# Side-chain substitutions in a minibinder against a bacterial cell division protein

A phenylalanine stood out in the binding site of this bacterial cell division protein, forming a nonpolar patch with a nearby methionine among strands whose backbones were open to hydrogen bonding. All structures and binding effects described here were predicted by computation, and none was measured.

Target sequence: MARKNEYGDIKEAEKVNTVLSDTTSFNGIMKFKTSLKINGKFNGEIISEGFLIVGERATVKANIKADSVVIAGEVKGNVEARERLELLSTGKLYGNIKTKKLKMADGVIFEGKCEMIRPDMDKQVDRSGILSTSSNSIGVV

Starting 66-residue minibinder: DEDERFRERAEEIAEKFDAALETGVSVDYFDVERDGDRAILYIRLSNGNEIELEFDPDTNNFSVEQ

Predicted complex (target, then binder):
Amino acid sequence: MARKNEYGDIKEAEKVNTVLSDTTSFNGIMKFKTSLKINGKFNGEIISEGFLIVGERATVKANIKADSVVIAGEVKGNVEARERLELLSTGKLYGNIKTKKLKMADGVIFEGKCEMIRPDMDKQVDRSGILSTSSNSIGVV
Amino acid sequence: DEDERFRERAEEIAEKFDAALETGVSVDYFDVERDGDRAILYIRLSNGNEIELEFDPDTNNFSVEQ
């Protein structure tokens, strides 16, 4: 049987070795600097300068701020992934996205608004053809 | 006395966190700091990762299913 890839296309994700098992449940605020994979249940807030993987079996009801996020499980809350967010085919996200780069596989369930972070946007607004009338713009421009 | 209660709750959470880790990683050290009515548990892992858990000591914050 072929092994599922819960890490997506992000090479750094393959080196994550801090993994919380699917038997865990935590309520509160979690902060970490480097990396973490959650396979269990989490409610509250997650704040990181690093990499978060939400495993296929995970249920996360939290607002998430991180550098990069991979979602293979279920997330209810807003996700700010400053550099990139990847939703794998099993991924489910109910909430708003704010990220610089977004990747969604076939089969993803997403309900919410998406805001793309484009640090060069003001320099190239007139040439990029980006038509944004609100902060709740949908999709990649 | 109140600091002792926070420390006992933090120790319980740290033990549950340690039991929940996969892949051969374990808790090397933990410490607790009180922040008003909440506590902050600082955890150092055997792989060098550092985790902070902020929680309410009067609620059930962490469980491991059997």
């Amino acid at each position: 049987m072929a092994r599922k890839n819960e890490y997506g296309d992000i090479k750094e994700a393959e080196k994550v070795n801090t993994v919380l098992s699917d038997t865990t449940s935590f309520n509160g605020i979690m902060k970490f600097k480097t990396s973490l994979k959650i396979n269990g249940k989490f409610n509250g807030e997650i704040i990181s300068e690093g990499f978060l993987i939400v495993g296929e079996r995970a249920t996360v009801k939290a607002n998430i701020k991180a550098d990069s996020v991979v979602i293979a499980g279920e997330v209810k809350g807003n996700v700010e992934a400053r550099e990139r967010l990847e939703l794998l085919s099993t991924g489910k996200l109910y909430g708003n996205i704010k990220t610089k780069k977004l990747k969604m596989a076939d089969g993803v369930i997403f309900e919410g608004k998406c805001e793309m972070i484009r640090p060069d946007m003001d320099k190239q607004v007139d040439r990029s053809g980006i038509l944004s009338t609100s902060s709740n713009s949908i999709g990649v421009v | 006395d109140e600091d002792e209660r926070f420390r006992e709750r933090a120790e319980e959470i740290a033990e549950k966190f340690d039991a929940a880790l996969e892949t051969g990683v374990s808790v090397d050290y933990f410490d607790v700091e009180r922040d008003g009515d909440r506590a902050i548990l600082y955890i150092r892992l055997s792989n060098g990762n550092e985790i902070e858990l902020e929680f309410d000591p009067d609620t059930n914050n962490f469980s491991v299913e059997q």

The binder's third and fourth strands paired with the target backbone and covered target F26 and M30, while its first helix and the following loop met target N17 to S21. Each step made substitutions in the reference, meaning the best binder so far.

## The third strand and the helix-side loop

Step 1 combined N49L and I51E, and the net result was far poorer predicted binding. Binder N49 had hydrogen-bonded to target T18, T34 and S35, and I51 had rested against target M30 and F32. No reliable complex emerged, plausibly because leucine could not make those bonds and glutamate brought charge to a nonpolar surface.

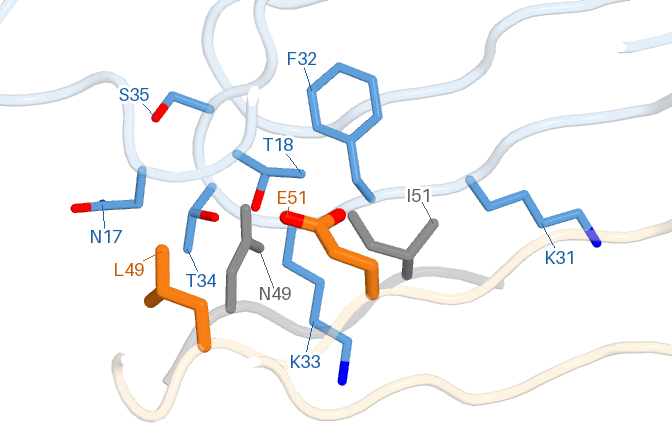
N49L and I51E near target T18, F32, T34 and S35, with old side chains gray, new ones orange and target residues blue. Each close-up shows one of several predicted models, with close polar atoms joined by dashes; only those that persist from model to model count as bonds in the text.

In step 2, the computed reading of L21D with E65D was a large loss in affinity. Binder L21 had only grazed the target, but E65 had bonded to the target T23 backbone and formed a salt bridge with target K41. The shorter aspartate kept neither interaction, and binder E22, next to the new D21, lost its backbone bond to target V19.

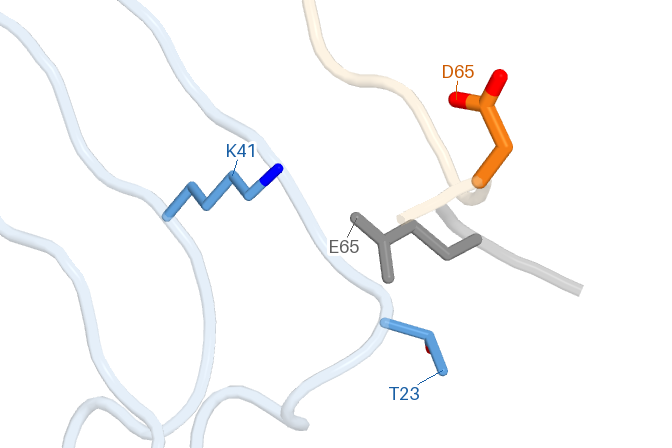
E65D with target T23 and K41.

The predicted affinity conferred by I51V and E52Q in step 3 roughly equalled that of the reference, which was retained. The smaller valine still touched target M30, though no longer F32. Binder position 52 held target K31 through the backbone, an interaction that glutamine preserved.

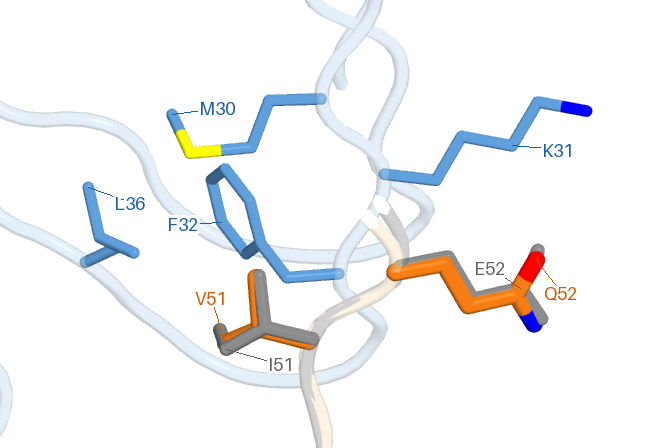
I51V and E52Q with target M30, K31 and F32.

In step 4, E22Q, N47D, N49Q and L53F together decreased the binder's modelled affinity. Binder Q22 added a hydrogen bond to target N39, Q49 added one to the target T34 backbone, and F53 spread onto target N27, G28 and F42. D47, however, lost the bond to target T18, which may have outweighed these gains.

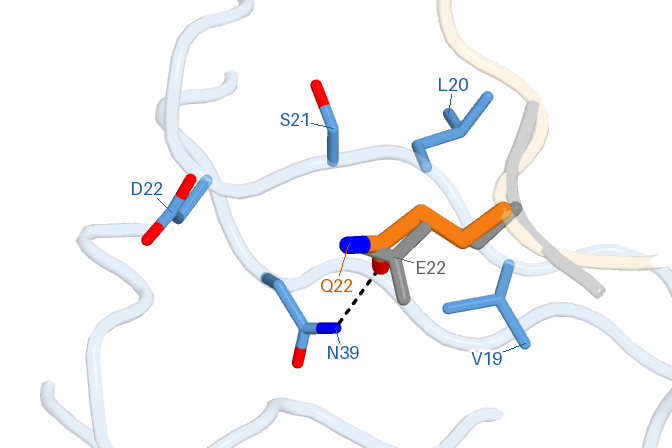
E22Q with target V19, S21 and N39.

Step 5 introduced A20G, E52R and L53E, and binding was predicted to be much poorer. Binder A20 had touched target T24, E52 had paired with target K31, and L53 had covered target F26 and M30. The variant could not be placed with confidence. Burying a carboxylate was a likely cost, and glycine may also have loosened the helix.

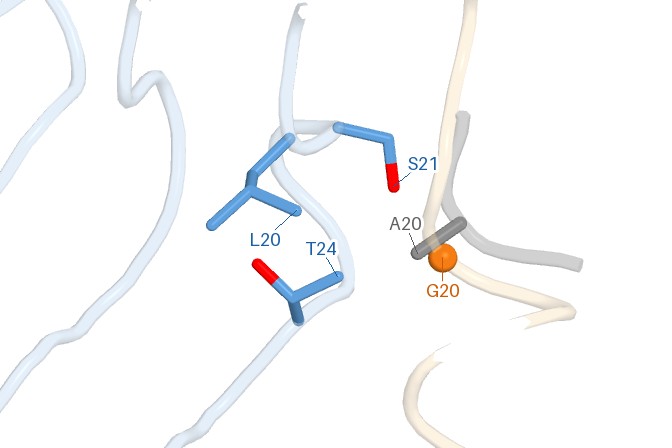
A20G with target L20, S21 and T24.

For F17V, E22D and E52D in step 6, the prediction pointed to a steep loss in affinity. Binder F17 had leaned on target L20, while E22 and E52 had made backbone bonds to target V19 and K31. All three side chains became smaller, but without a dependable bound structure their effects could not be separated.

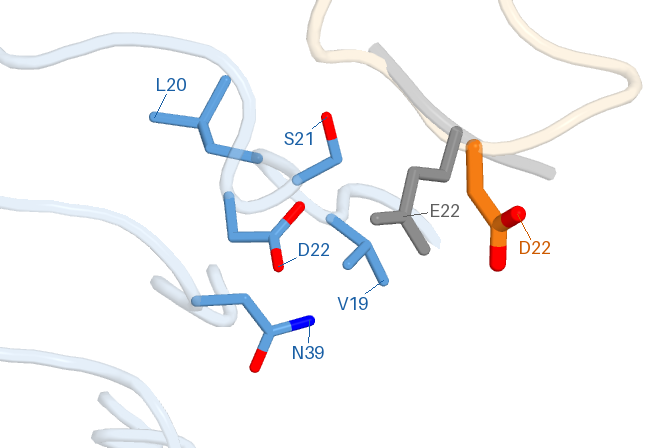
E22D with target V19, L20 and S21.

The affinity computed for I51L, E52Y, E54N and V64T in step 7 trailed that of the reference. Binder L51 still met target M30 and F32, Y52 and N54 kept their backbone pairing, and T64 brushed the target as valine had. The contacts did not explain the decline.

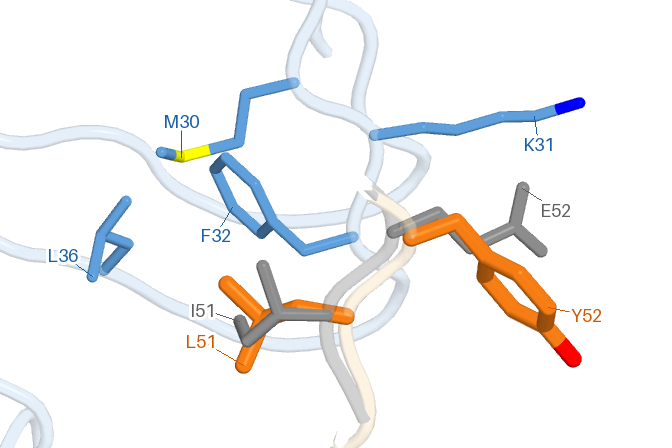
I51L and E52Y with target M30, K31 and F32.

## The fourth strand and the first helix

In step 8, F6I, N49Q, P61 in place of asparagine (N61P) and S63T increased the binder's predicted affinity, giving a new reference. Binder Q49 kept the bonds to target T18, T34 and S35 and also packed against T34. P61 and T63 preserved backbone pairing with target N27 and S25, while position 6 made no lasting contact. Proline gave up a second bond to target N27 but may have stiffened its loop; no substitution could be credited alone.

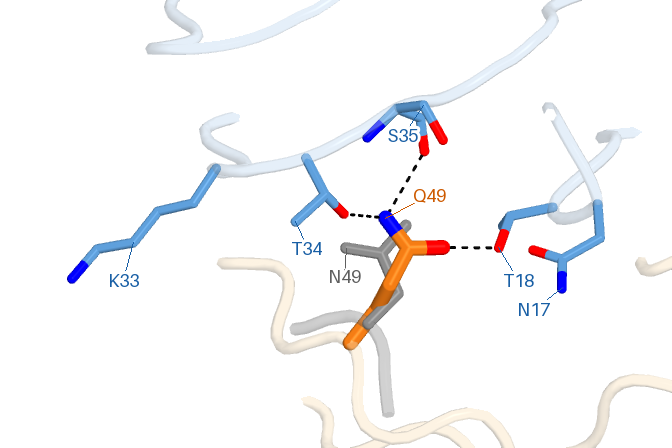
N49Q with target T18, T34 and S35.

Step 9 paired F17R with L21I, and the upshot was far poorer modelled binding. Binder F17 had packed against target L20, whereas L21 had made only glancing contact. No credible complex was obtained, perhaps because charged arginine was a poor replacement for an aromatic ring facing leucine.

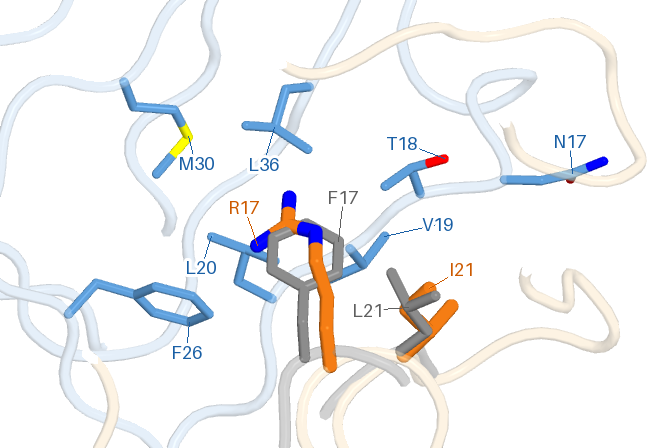
F17R and L21I with target T18, V19, L20 and F26.

In step 10, I13V with F62I read as a gain in predicted affinity, and both entered the reference. Binder I62 lay against target T24 and F26 as phenylalanine had, and position 13 had no stable target contact. Binder E65 gained a backbone bond to target T23 but lost its salt bridge to K41. Isoleucine's preference for strands may have contributed.

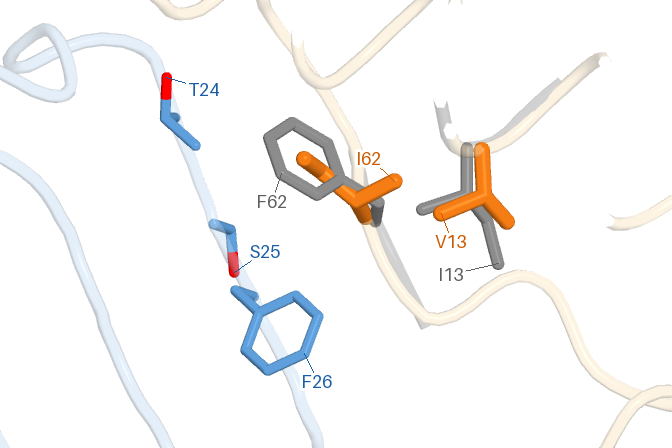
F62I and I13V, with target T24, S25 and F26.

The expected affinity with N47D, P61S and E65R in step 11 fell far below that of the reference. Binder D47 lost the hydrogen bonds to target N17 and T18, echoing step 4, possibly because an aspartate side chain cannot donate them. S61 kept its backbone pairing, R65 retained just one bond to target T23, and binder I62 slipped off target T24.

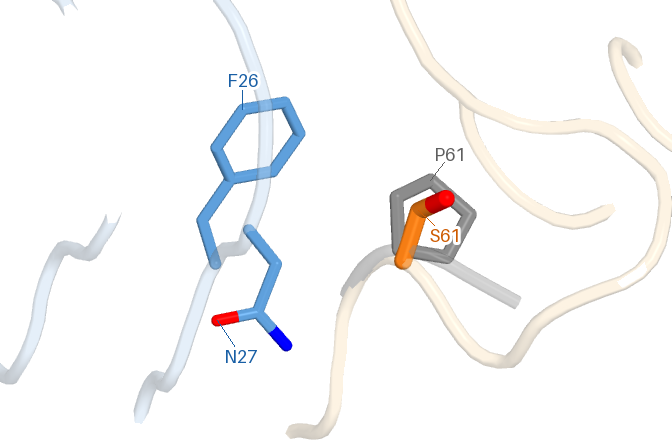
P61S with target F26 and N27.

## Contacts along target N17 to S21

In step 12, L45H and N47H did not appreciably alter the binder's computed affinity and were not kept. Binder H47 traded its hydrogen bonds to target N17 and T18 for packing against N17. H45 bonded to both, where leucine had only packed against T18, so one position appeared to compensate for the other.

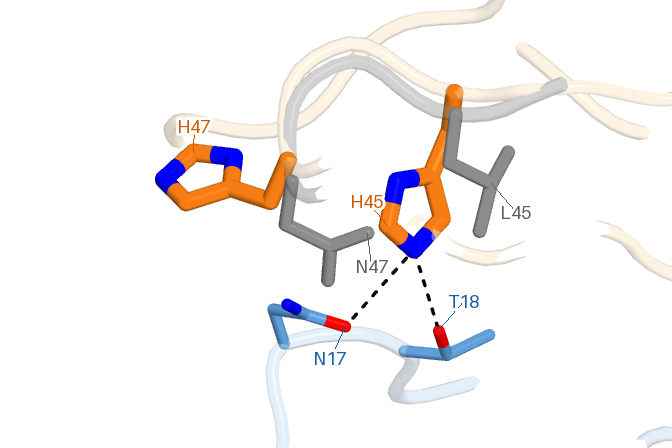
L45H and N47H with target N17 and T18.

Step 13 brought E22Y and R38L, and on balance predicted binding was unaffected, so the reference stood. Tyrosine reproduced glutamate's contacts with target V19, S21 and N39, suggesting that a negative charge was unnecessary there. Binder position 38 lost only a marginal contact with target I29.

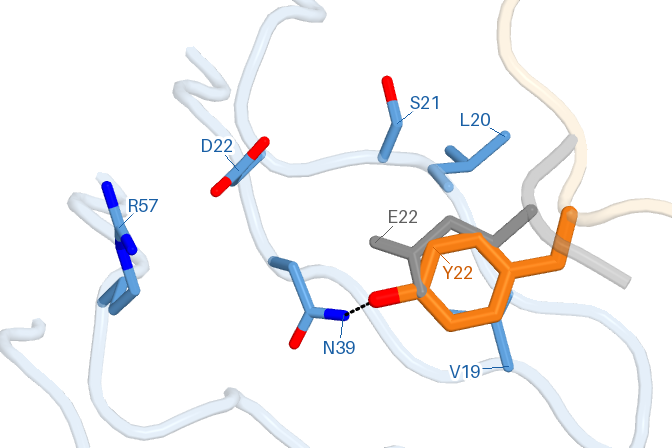
E22Y with target V19, S21 and N39.

For F17R, E22S and E65S in step 14, the calculation indicated a severe loss in affinity. The original side chains had packed against target L20, V19, S21 and T23, and the variant had no trustworthy bound structure. As in steps 6 and 9, this accompanied removal of binder F17, implicating the ring without isolating it.

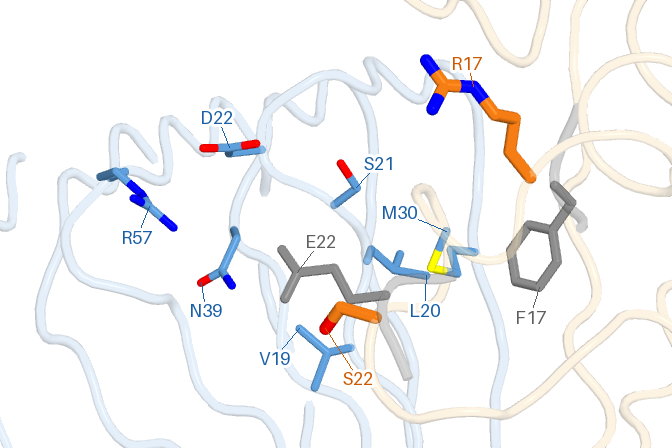
E22S and F17R with target V19, L20 and S21.

The modelled affinity conferred by L21N and E22H in step 15 lagged far behind that of the reference. Binder N21 only skimmed the target, and H22 kept its backbone bond to target V19 but stopped packing there. Binder E65 also lost a bond to target T23. Taken with step 2, this hinted that binder L21 helped shape the loop despite its sparse contacts.

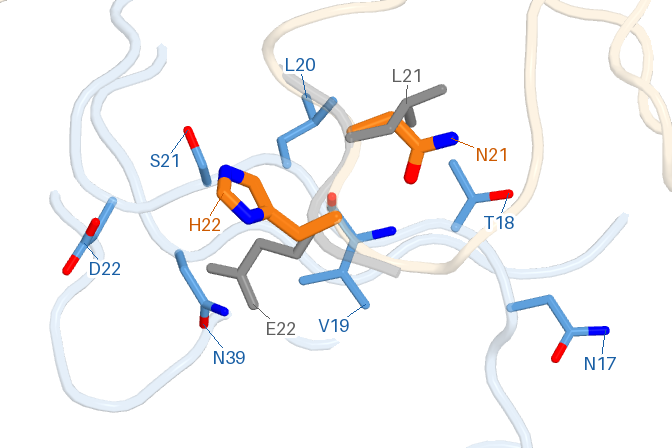
E22H and L21N with target N17, T18, V19 and S21.

In step 16, D1S, T23N and S26R raised the binder's predicted affinity and were carried forward. Binder T23 had no persistent contact in the reference, whereas N23 bonded to the target N17 backbone, recovering an interaction seen in the starting design. Positions 1 and 26 formed no stable contacts, so this bond was the most visible explanation, although binder E22 lost its bond to target N39 and L45 its packing against target T18.

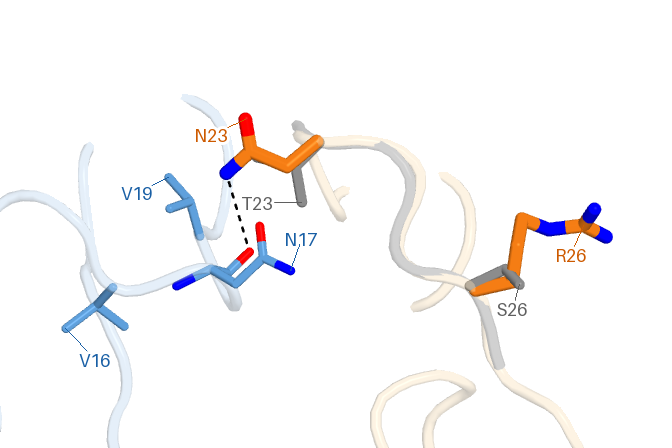
T23N and S26R with target V16, N17 and V19.

## The interface as a whole

The best design came from step 16 and was predicted to bind far better than the start. It carried D1S, F6I, I13V, T23N, S26R, N49Q, N61P, F62I and S63T.

Final sequence: SEDERIRERAEEVAEKFDAALENGVRVDYFDVERDGDRAILYIRLSNGQEIELEFDPDTNPITVEQ

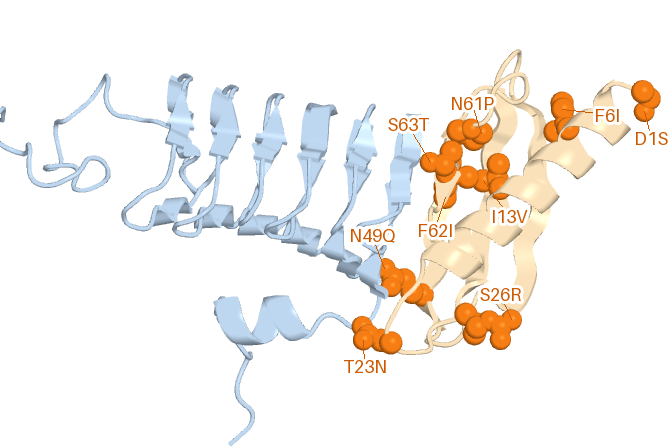
The final complex, with the target pale blue, the binder pale orange and side chains that differ from the start as orange spheres.

The predictions favored a binder that paired extensively with the target backbone, through binder positions 20, 22, 52, 54, 61, 63 and 65. Nonpolar side chains supported that framework: binder F17 against target L20, I51 and L53 over target M30, and L53 and I62 against target F26. Valine at 51 and tyrosine at 22 were tolerated.

Around target N17, T18 and T34, the predictions favored neutral hydrogen-bond donors, namely asparagine at binder positions 23 and 47 and glutamine at 49. They disfavored designs with charge at binder positions 17, 51 or 53, aspartate at 47, a polar residue at 21, or a replacement for E65. Because substitutions always came in groups, these preferences remained inferences, but matching polarity to the local surface appeared to matter more than adding contacts.